Sequence variants of a minibinder against the DnrO protein

Target, DnrO from Betaproteobacteria: MKSKYLGVLVSVAFLMSGVTQAAGSASEHQHHSHASSAPQTLQLNAGSKWKTDATLRQVMNDINQAMTKALPRIHRNEFSNEGYQALARTIGQEVAHAVEHCKLEPKADGMLHLLIAELMGGAEAMEGKTTASRKAGAVRVREALKAYGKYFQHPGWTVPRG

Starting minibinder, 81 residues: DDENRVYSAAEIEAQMREIEERLDELEARGLGDDPEVQYLAMMYEFFAARFDPDASPREYGARGRFFARLLERMDAVLDAQ

Here is the predicted structure of the unmutated complex.
């Protein structure tokens, strides 16, 4: 069934600091998935940031520009539902472009998948398709952009101020 | 995959059926919990739910290339078995 895979994406919680117990309580007794070696949180590459390619950097720049343009109105509660939907569509199109063209080393690609899940979850909320507010969706995307700069090599990367 | 290729709605719908068949085969081989398979399925489900059958030819082109890439990666997982 198509929906079972999407549920996995929605249940992934990413927190930058302090909260590591969510999986245990959500999974109800730990006979959850067998131990996969795939990480559930972003990690550095042995203390260093993951390498990127030109396609990924272009995609992230485009998303960052779109967010920088929209965030002031979002913070003032002056951003329309149509504006949120257009922003979500831009994010989705950029992610699809990265998936189509991006070529990272396998471990970096795995870390990128975690970042993409946050971007898409934020976009879904912006579309009004979750229980979270559209504004919370934008915050989730901004936090993903901050995490990107912390874990991936991107010269000149800056994130719009909240 | 030609960047200038134009895809029809019928071609996109055929790709979607092919992707679903690949996901069924991956599950049948016990790979439903494989992280790459879960990621590819998630990507498919997100974009399939947002497919507009009345979209422009340019939008069809982008979607066709994206779905072709997903198929390629799913086939790579199958071929690695």
């Amino acid at each position: 069934m198509k929906s079972k895979y999407l549920g996995v994406l929605v249940s992934v919680a990413f927190l930058m600091s302090g909260v590591t117990q969510a999986a245990g309580s959500a999974s109800e007794h730990q006979h959850h998935s067998h131990a996969s070696s795939a990480p559930q949180t972003l990690q550095l590459n042995a203390g260093s940031k993951w390498k990127t390619d030109a396609t990924l950097r272009q995609v992230m720049n485009d998303i960052n520009q779109a967010m920088t343009k929209a965030l002031p109105r979002i913070h003032r509660n002056e951003f329309s539902n149509e504006g949120y939907q257009a922003l979500a569509r831009t994010i989705g199109q950029e992610v699809a472009h990265a998936v189509e063209h991006c070529k990272l080393e396998p471990k970096a690609d795995g870390m990128l998948h975690l970042l993409i899940a946050e971007l898409m979850g934020g976009a879904e909320a912006m579309e009004g398709k979750t229980t979270a507010s559209r504004k919370a969706g934008a915050v989730r995307v901004r936090e993903a952009l901050k995490a990107y700069g912390k874990y991936f090599q991107h010269p000149g990367w800056t994130v719009p101020r909240g | 995959d030609d960047e200038n290729r134009v895809y029809s709605a019928a071609e996109i719908e055929a790709q979607m059926r092919e992707i679903e068949e690949r996901l069924d085969e991956l599950e049948a081989r016990g790979l439903g919990d494989d992280p790459e398979v879960q990621y590819l399925a998630m990507m498919y489900e997100f974009f399939a739910a947002r497919f507009d059958p009345d979209a422009s030819p340019r939008e069809y082109g982008a979607r066709g290339r994206f779905f072709a890439r997903l198929l390629e990666r799913m086939d790579a997982v199958l071929d690695a078995q």

The site centred on a helical face of the target bearing Ala96, Val99, His113, Ile116 and Met120, bordered by the acidic Glu100, Asp109 and Glu127 and by the N-terminal segment. The binder approached it mainly through helices 2 and 3. All structures and effects on binding described here were predicted computationally, and none was measured in a laboratory. Each round mutated the binder and compared the result with the baseline, the best design up to that point.

In round 1, Glu27Tyr + Met42Lys was predicted to be strongly deleterious, and the baseline was kept. Met42 in helix 2 had rested against target Leu9 and Met120, whereas Glu27 in helix 1 only grazed target Tyr5. The variant could not be placed reliably on the target. A charged lysine among nonpolar side chains was a likely cause, although the two mutations were not separated.

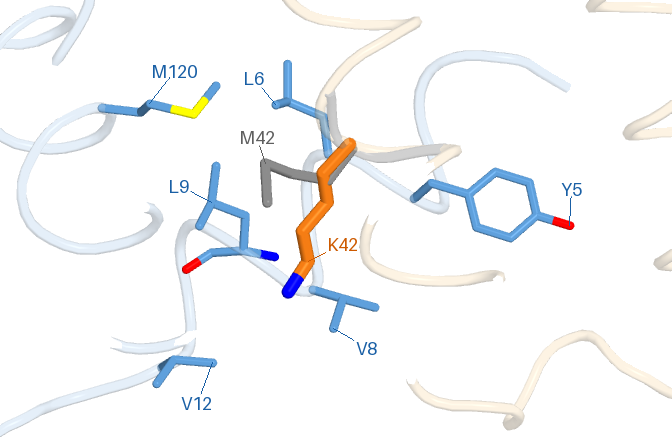
Met42Lys overlaid on the earlier pose near target Leu6, Leu9 and Met120, with the old side chain gray, the new one orange and target residues blue. In every panel, a dashed line is a polar contact in that particular model; a bond that most other predictions lack is treated as absent in the text.

Round 2 tested Phe66Leu, which was predicted to strengthen binding and became the baseline. Both side chains at this helix 3 position lay against target Ala96 and Val99. Since the partners were unchanged, the smaller aliphatic leucine may simply have fitted this patch better than a rigid ring.

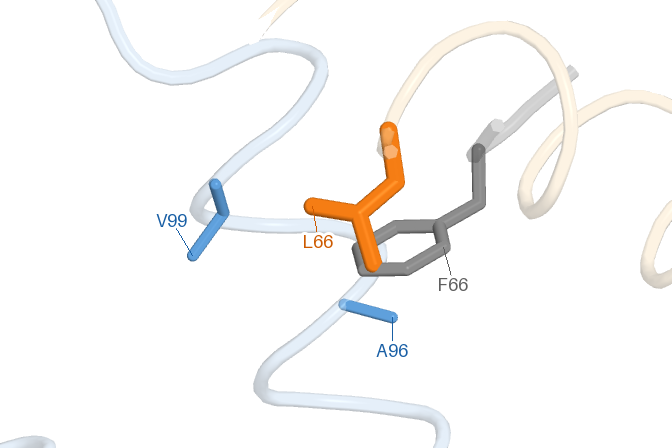
Phe66Leu beside target Ala96 and Val99.

With Met43Trp + Phe47Ala in round 3, the modelled interaction got much weaker, and the pair was dropped. In helix 2, Met43 had contacted target Val99, and Phe47 had covered target Gly92, Ala96 and Met120. No dependable binding geometry emerged for the variant. Glycine and alanine leave room on a helix surface for a large partner, so removing the ring may have left a gap, while tryptophan may have crowded its surroundings.

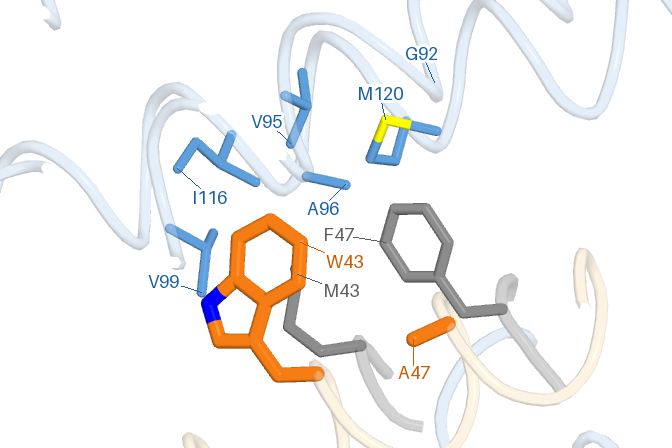
Met43Trp + Phe47Ala with target Gly92, Ala96, Val99 and Met120.

The round 4 variant, Gln38Tyr + Tyr39Thr, was predicted to bind worse and was set aside. In helix 2, Tyr38 reached target Ala117, where glutamine had lacked a stable partner. Thr39 retained the tyrosine's contacts with target His113 and Ile116 and added a hydrogen bond to the His113 backbone as the binder shifted. These additions may not have made up for the broad surface of a ring at position 39.

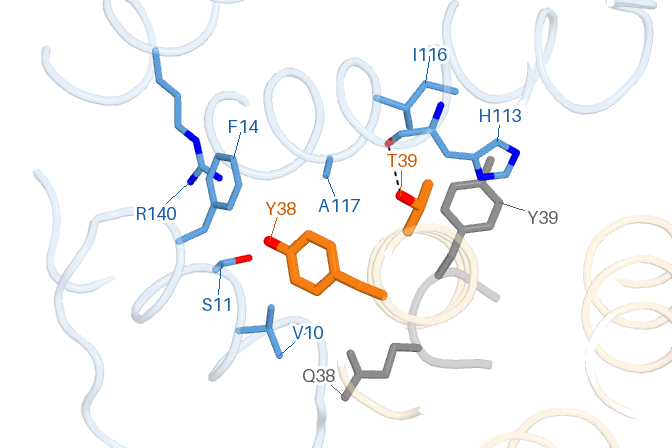
Gln38Tyr + Tyr39Thr near target His113, Ile116 and Ala117.

Round 5 introduced Asp34Lys + Phe46Ser, which was predicted to weaken binding greatly and was not retained. Asp34, in a binder loop, had made no consistent contact, but Phe46 in helix 2 had leaned on target Met120 and Ala123. The variant's position on the target was uncertain. Trading that hydrophobic ring for a small polar group was the more plausible cause.

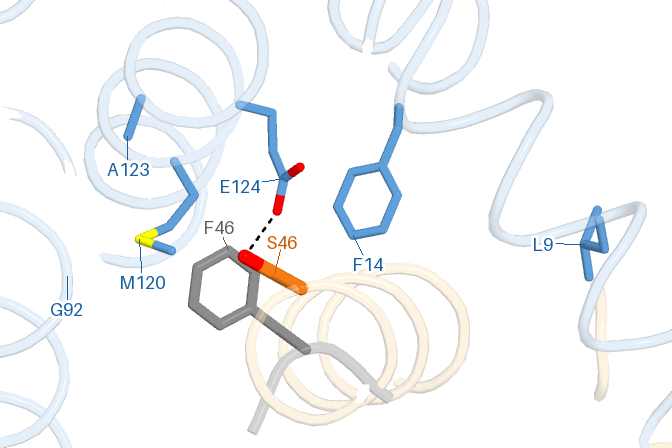
Phe46Ser facing target Met120, Ala123 and Glu124.

Tyr39Ser alone, in round 6, was predicted to be deleterious, leaving the baseline unchanged. Serine stayed against target His113 and hydrogen bonded to its backbone and side chain, but lost the tyrosine's contact with target Ile116. The binder moved, and its Met43 met Ile116 instead. Together with round 4, this suggested that nonpolar coverage mattered more at position 39 than extra hydrogen bonds.

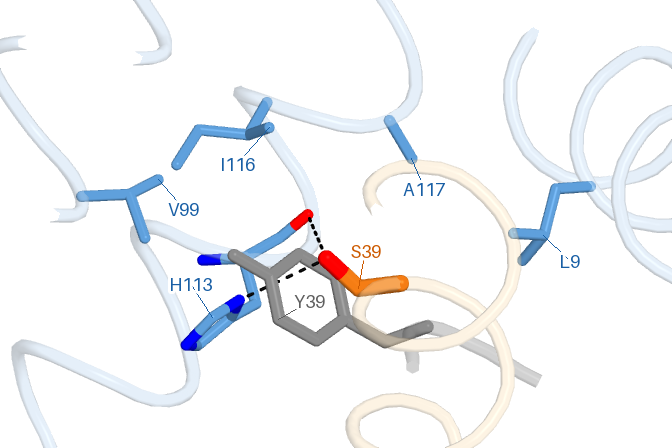
Tyr39Ser with target Val99, His113 and Ile116.

In round 7, Glu45Phe + Arg65Glu was predicted to bind far worse and was discarded. Glu45 in helix 2 had only brushed target Tyr5, while Arg65 in helix 3 had formed a salt bridge with target Glu100. No reliable complex was obtained. The charge reversal probably turned attraction into repulsion, though Phe45 may also have contributed.

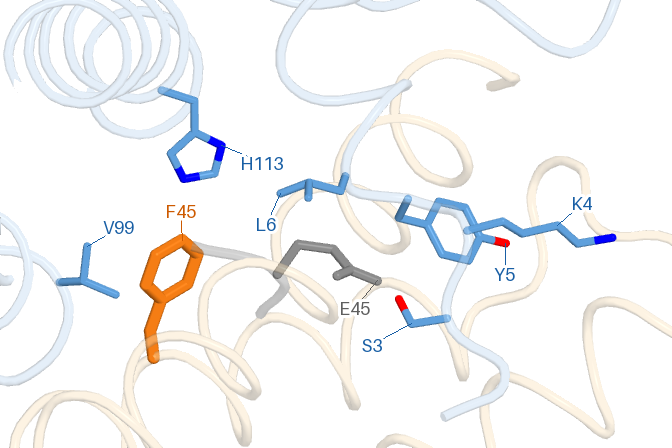
Glu45Phe superimposed on the earlier pose near target Ser3, Lys4, Tyr5 and Leu6.

Pro35Tyr, in round 8, was predicted to be roughly neutral and was not adopted. Proline, early in helix 2, had touched target Ala38. In a shifted pose, tyrosine kept that contact, reached target Gly110 and His113, and hydrogen bonded to the Gly110 backbone. The contacts did not explain why this brought no advantage.

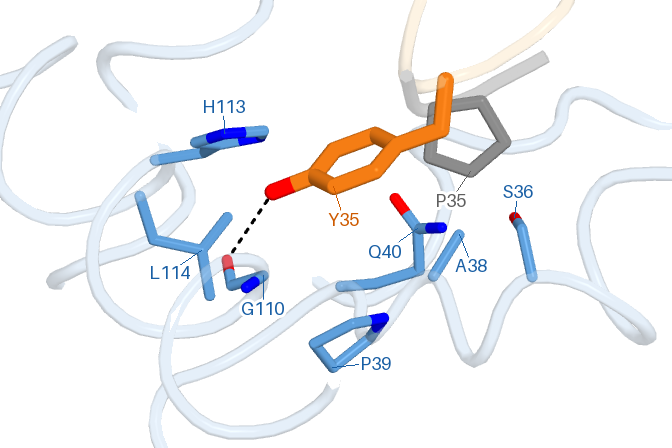
Pro35Tyr beside target Ala38, Gly110 and His113.

Round 9 combined Glu20Leu + Tyr39Phe, and the modelled interaction got much stronger, so both entered the baseline. Glu20 in helix 1 had made marginal contact with target Lys2, and Leu20 had no lasting partner. As the binder resettled, Phe39 held on to target His113 and Ile116 and also reached target Val99. Keeping the ring while removing its hydroxyl plausibly suited this largely nonpolar patch, although the effect was not isolated from that of Leu20.

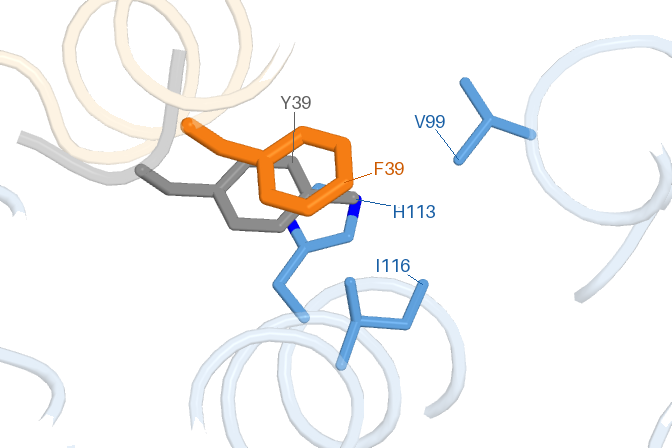
Tyr39Phe among target Val99, His113 and Ile116.

Ala41Glu + Arg65His was predicted to weaken binding in round 10, and neither was kept. Ala41 in helix 2 had sat against target Tyr5, a contact that glutamate did not maintain. His65 lost the arginine's salt bridge and scarcely reached target Glu100, although the shifted pose gave that residue a backbone hydrogen bond with binder Leu66. Histidine is shorter than arginine and mostly uncharged, but either lost contact could have accounted for the result.

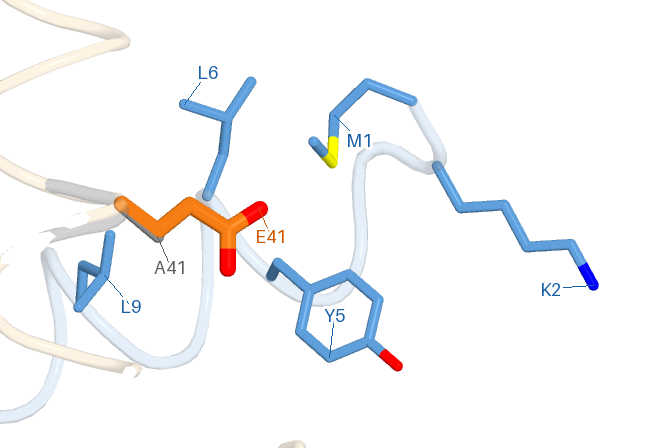
Ala41Glu near target Tyr5, Leu6 and Leu9.

In round 11, Met43Ile + Tyr60Leu was predicted to be beneficial and became the baseline. Met43 had contacted target Val95, Val99 and Met120, and isoleucine kept the latter two. Position 60 in helix 3 had no steady partner before or after. The pose adjusted, pairing binder Glu59 with target Arg89 in a salt bridge while bringing binder Arg69 near the similarly charged target Lys103. The gain may have reflected this reseating and could not be assigned to either mutation.

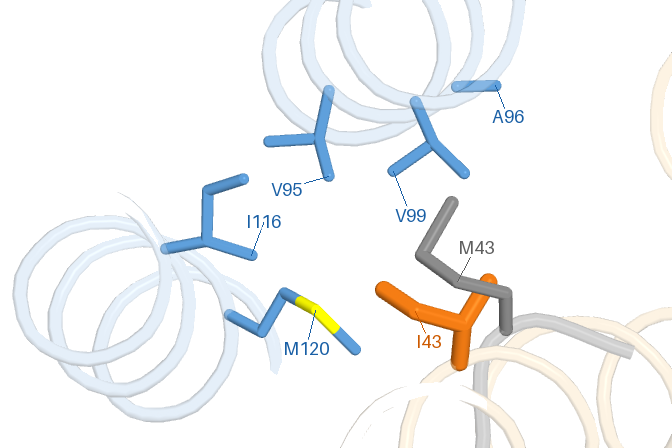
Met43Ile with target Val95, Val99 and Met120.

The modelled interaction got weaker with Glu27Met + Leu66Phe in round 12, so the baseline stood. Residue 27 exchanged target Lys4 for Val8, and Phe66 met the same target Ala96 and Val99 as leucine had. The binder shifted, however, and its Pro35, Ala41 and Ile43 lost target Ala38, Tyr5 and Val99, respectively. This agreed with the preference for leucine in round 2, though Met27 may have shared the cost.

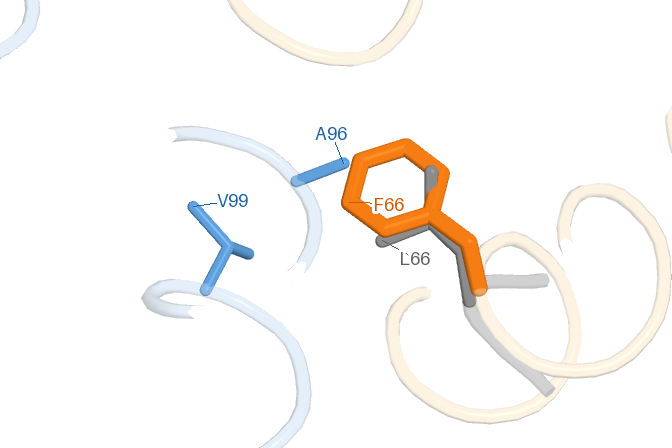
Leu66Phe against target Ala96 and Val99.

Round 13 tested Glu45Leu + Arg50Asp, which was predicted to be highly deleterious and was rejected. In the baseline, Glu45 hydrogen bonded to the backbone of target Tyr5 and Leu6. Leucine touched target Tyr5 and Leu9, but its side chain could not form such bonds. Further along helix 2, Arg50 had made a salt bridge with target Glu127, whereas aspartate put a negative charge beside that residue and paired with target Lys129. Binder Met42 and Ile43 also lost target Met120, and the bridge to target Arg89 disappeared, suggesting that the disruption spread into the hydrophobic centre despite some new contacts elsewhere.

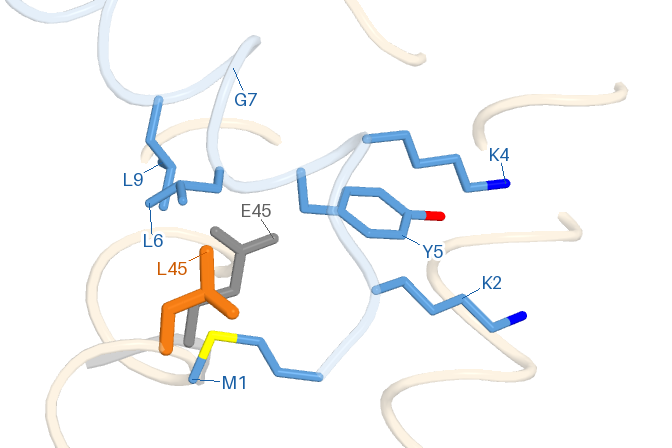
Glu45Leu beside target Tyr5, Leu6 and Leu9.

The round 14 variant, Phe46Leu + Arg65Asn, was predicted to bind worse and was not carried forward. Leu46 preserved the contact with target Met120 and added target Leu9 and Glu124, but the short, neutral Asn65 hardly reached target Glu100. Binder Phe47 gained target Met120 while binder Met42 and Ile43 lost it, and the salt bridges to target Glu100 and Arg89 were both absent. Loss of the arginine's charge, altered packing around Met120, or both may have been responsible.

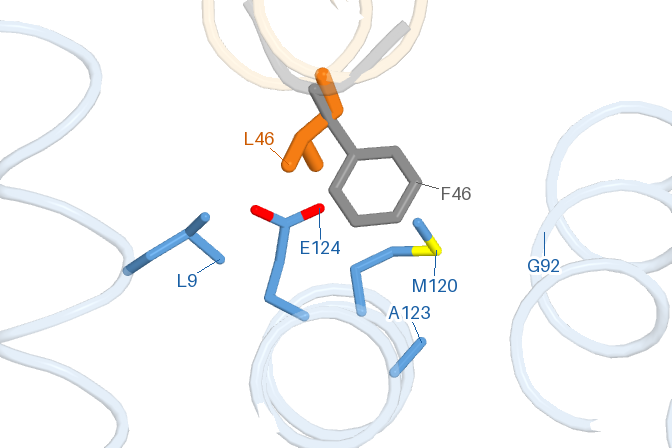
Phe46Leu with target Leu9, Met120 and Glu124.

Asp24Glu + Glu27Arg, in round 15, was predicted to leave binding about the same, and the baseline was retained. In helix 1, residue 24 gave up a glancing contact with target Tyr5, and residue 27 moved from target Lys4 to the edge of target Leu15. Binder Ala41 and Glu45 also lost packing against the target's N-terminal segment as the pose changed. Nonpolar contacts with that segment may therefore have contributed little.

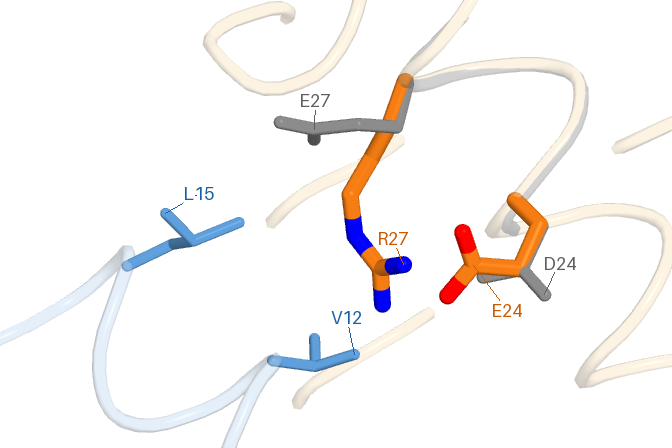
Asp24Glu + Glu27Arg near target Val12 and Leu15, with the old binder overlaid on the new pose.

The best design overall was the round 11 variant, which carried Glu20Leu + Tyr39Phe + Met43Ile + Tyr60Leu + Phe66Leu. It was predicted to bind far better than the starting design, and its interface was modelled with confidence.

Final minibinder: DDENRVYSAAEIEAQMREILERLDELEARGLGDDPEVQFLAMIYEFFAARFDPDASPRELGARGRLFARLLERMDAVLDAQ

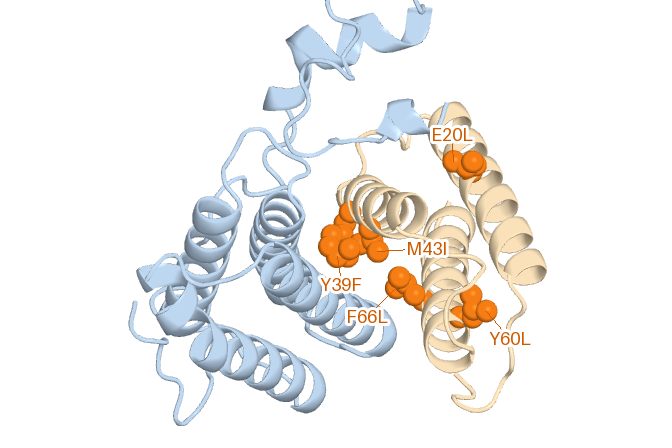
The whole final complex, with the target pale blue, the binder pale orange and side chains that differ from the start shown as orange spheres.

Taken together, the predictions favored a binder with a closely fitted hydrophobic centre. Position 39 did best as phenylalanine against target Val99, His113 and Ile116, and position 66 as leucine rather than phenylalanine against target Ala96 and Val99. Binder Met42, Ile43 and Phe46 gathered around target Met120, and binder Phe47 covered target Gly92 and Ala96. Around this centre, the favored design offered complementary charges: binder Arg50, Arg65, Arg73 and Glu59 paired with target Glu127, Glu100, Asp109 and Arg89, respectively, while binder Glu45 hydrogen bonded to the target's N-terminal backbone.

The predictions disfavored small polar residues at binder position 39. They also disfavored variants that placed a charge at 41 or 42, shrank the rings at 46 or 47, put tryptophan at 43, or replaced Glu45, Arg50 or Arg65, although that evidence came only from paired mutations. Side chains that matched the target in shape and charge were a better guide to predicted binding than added contacts or hydrogen bonds alone.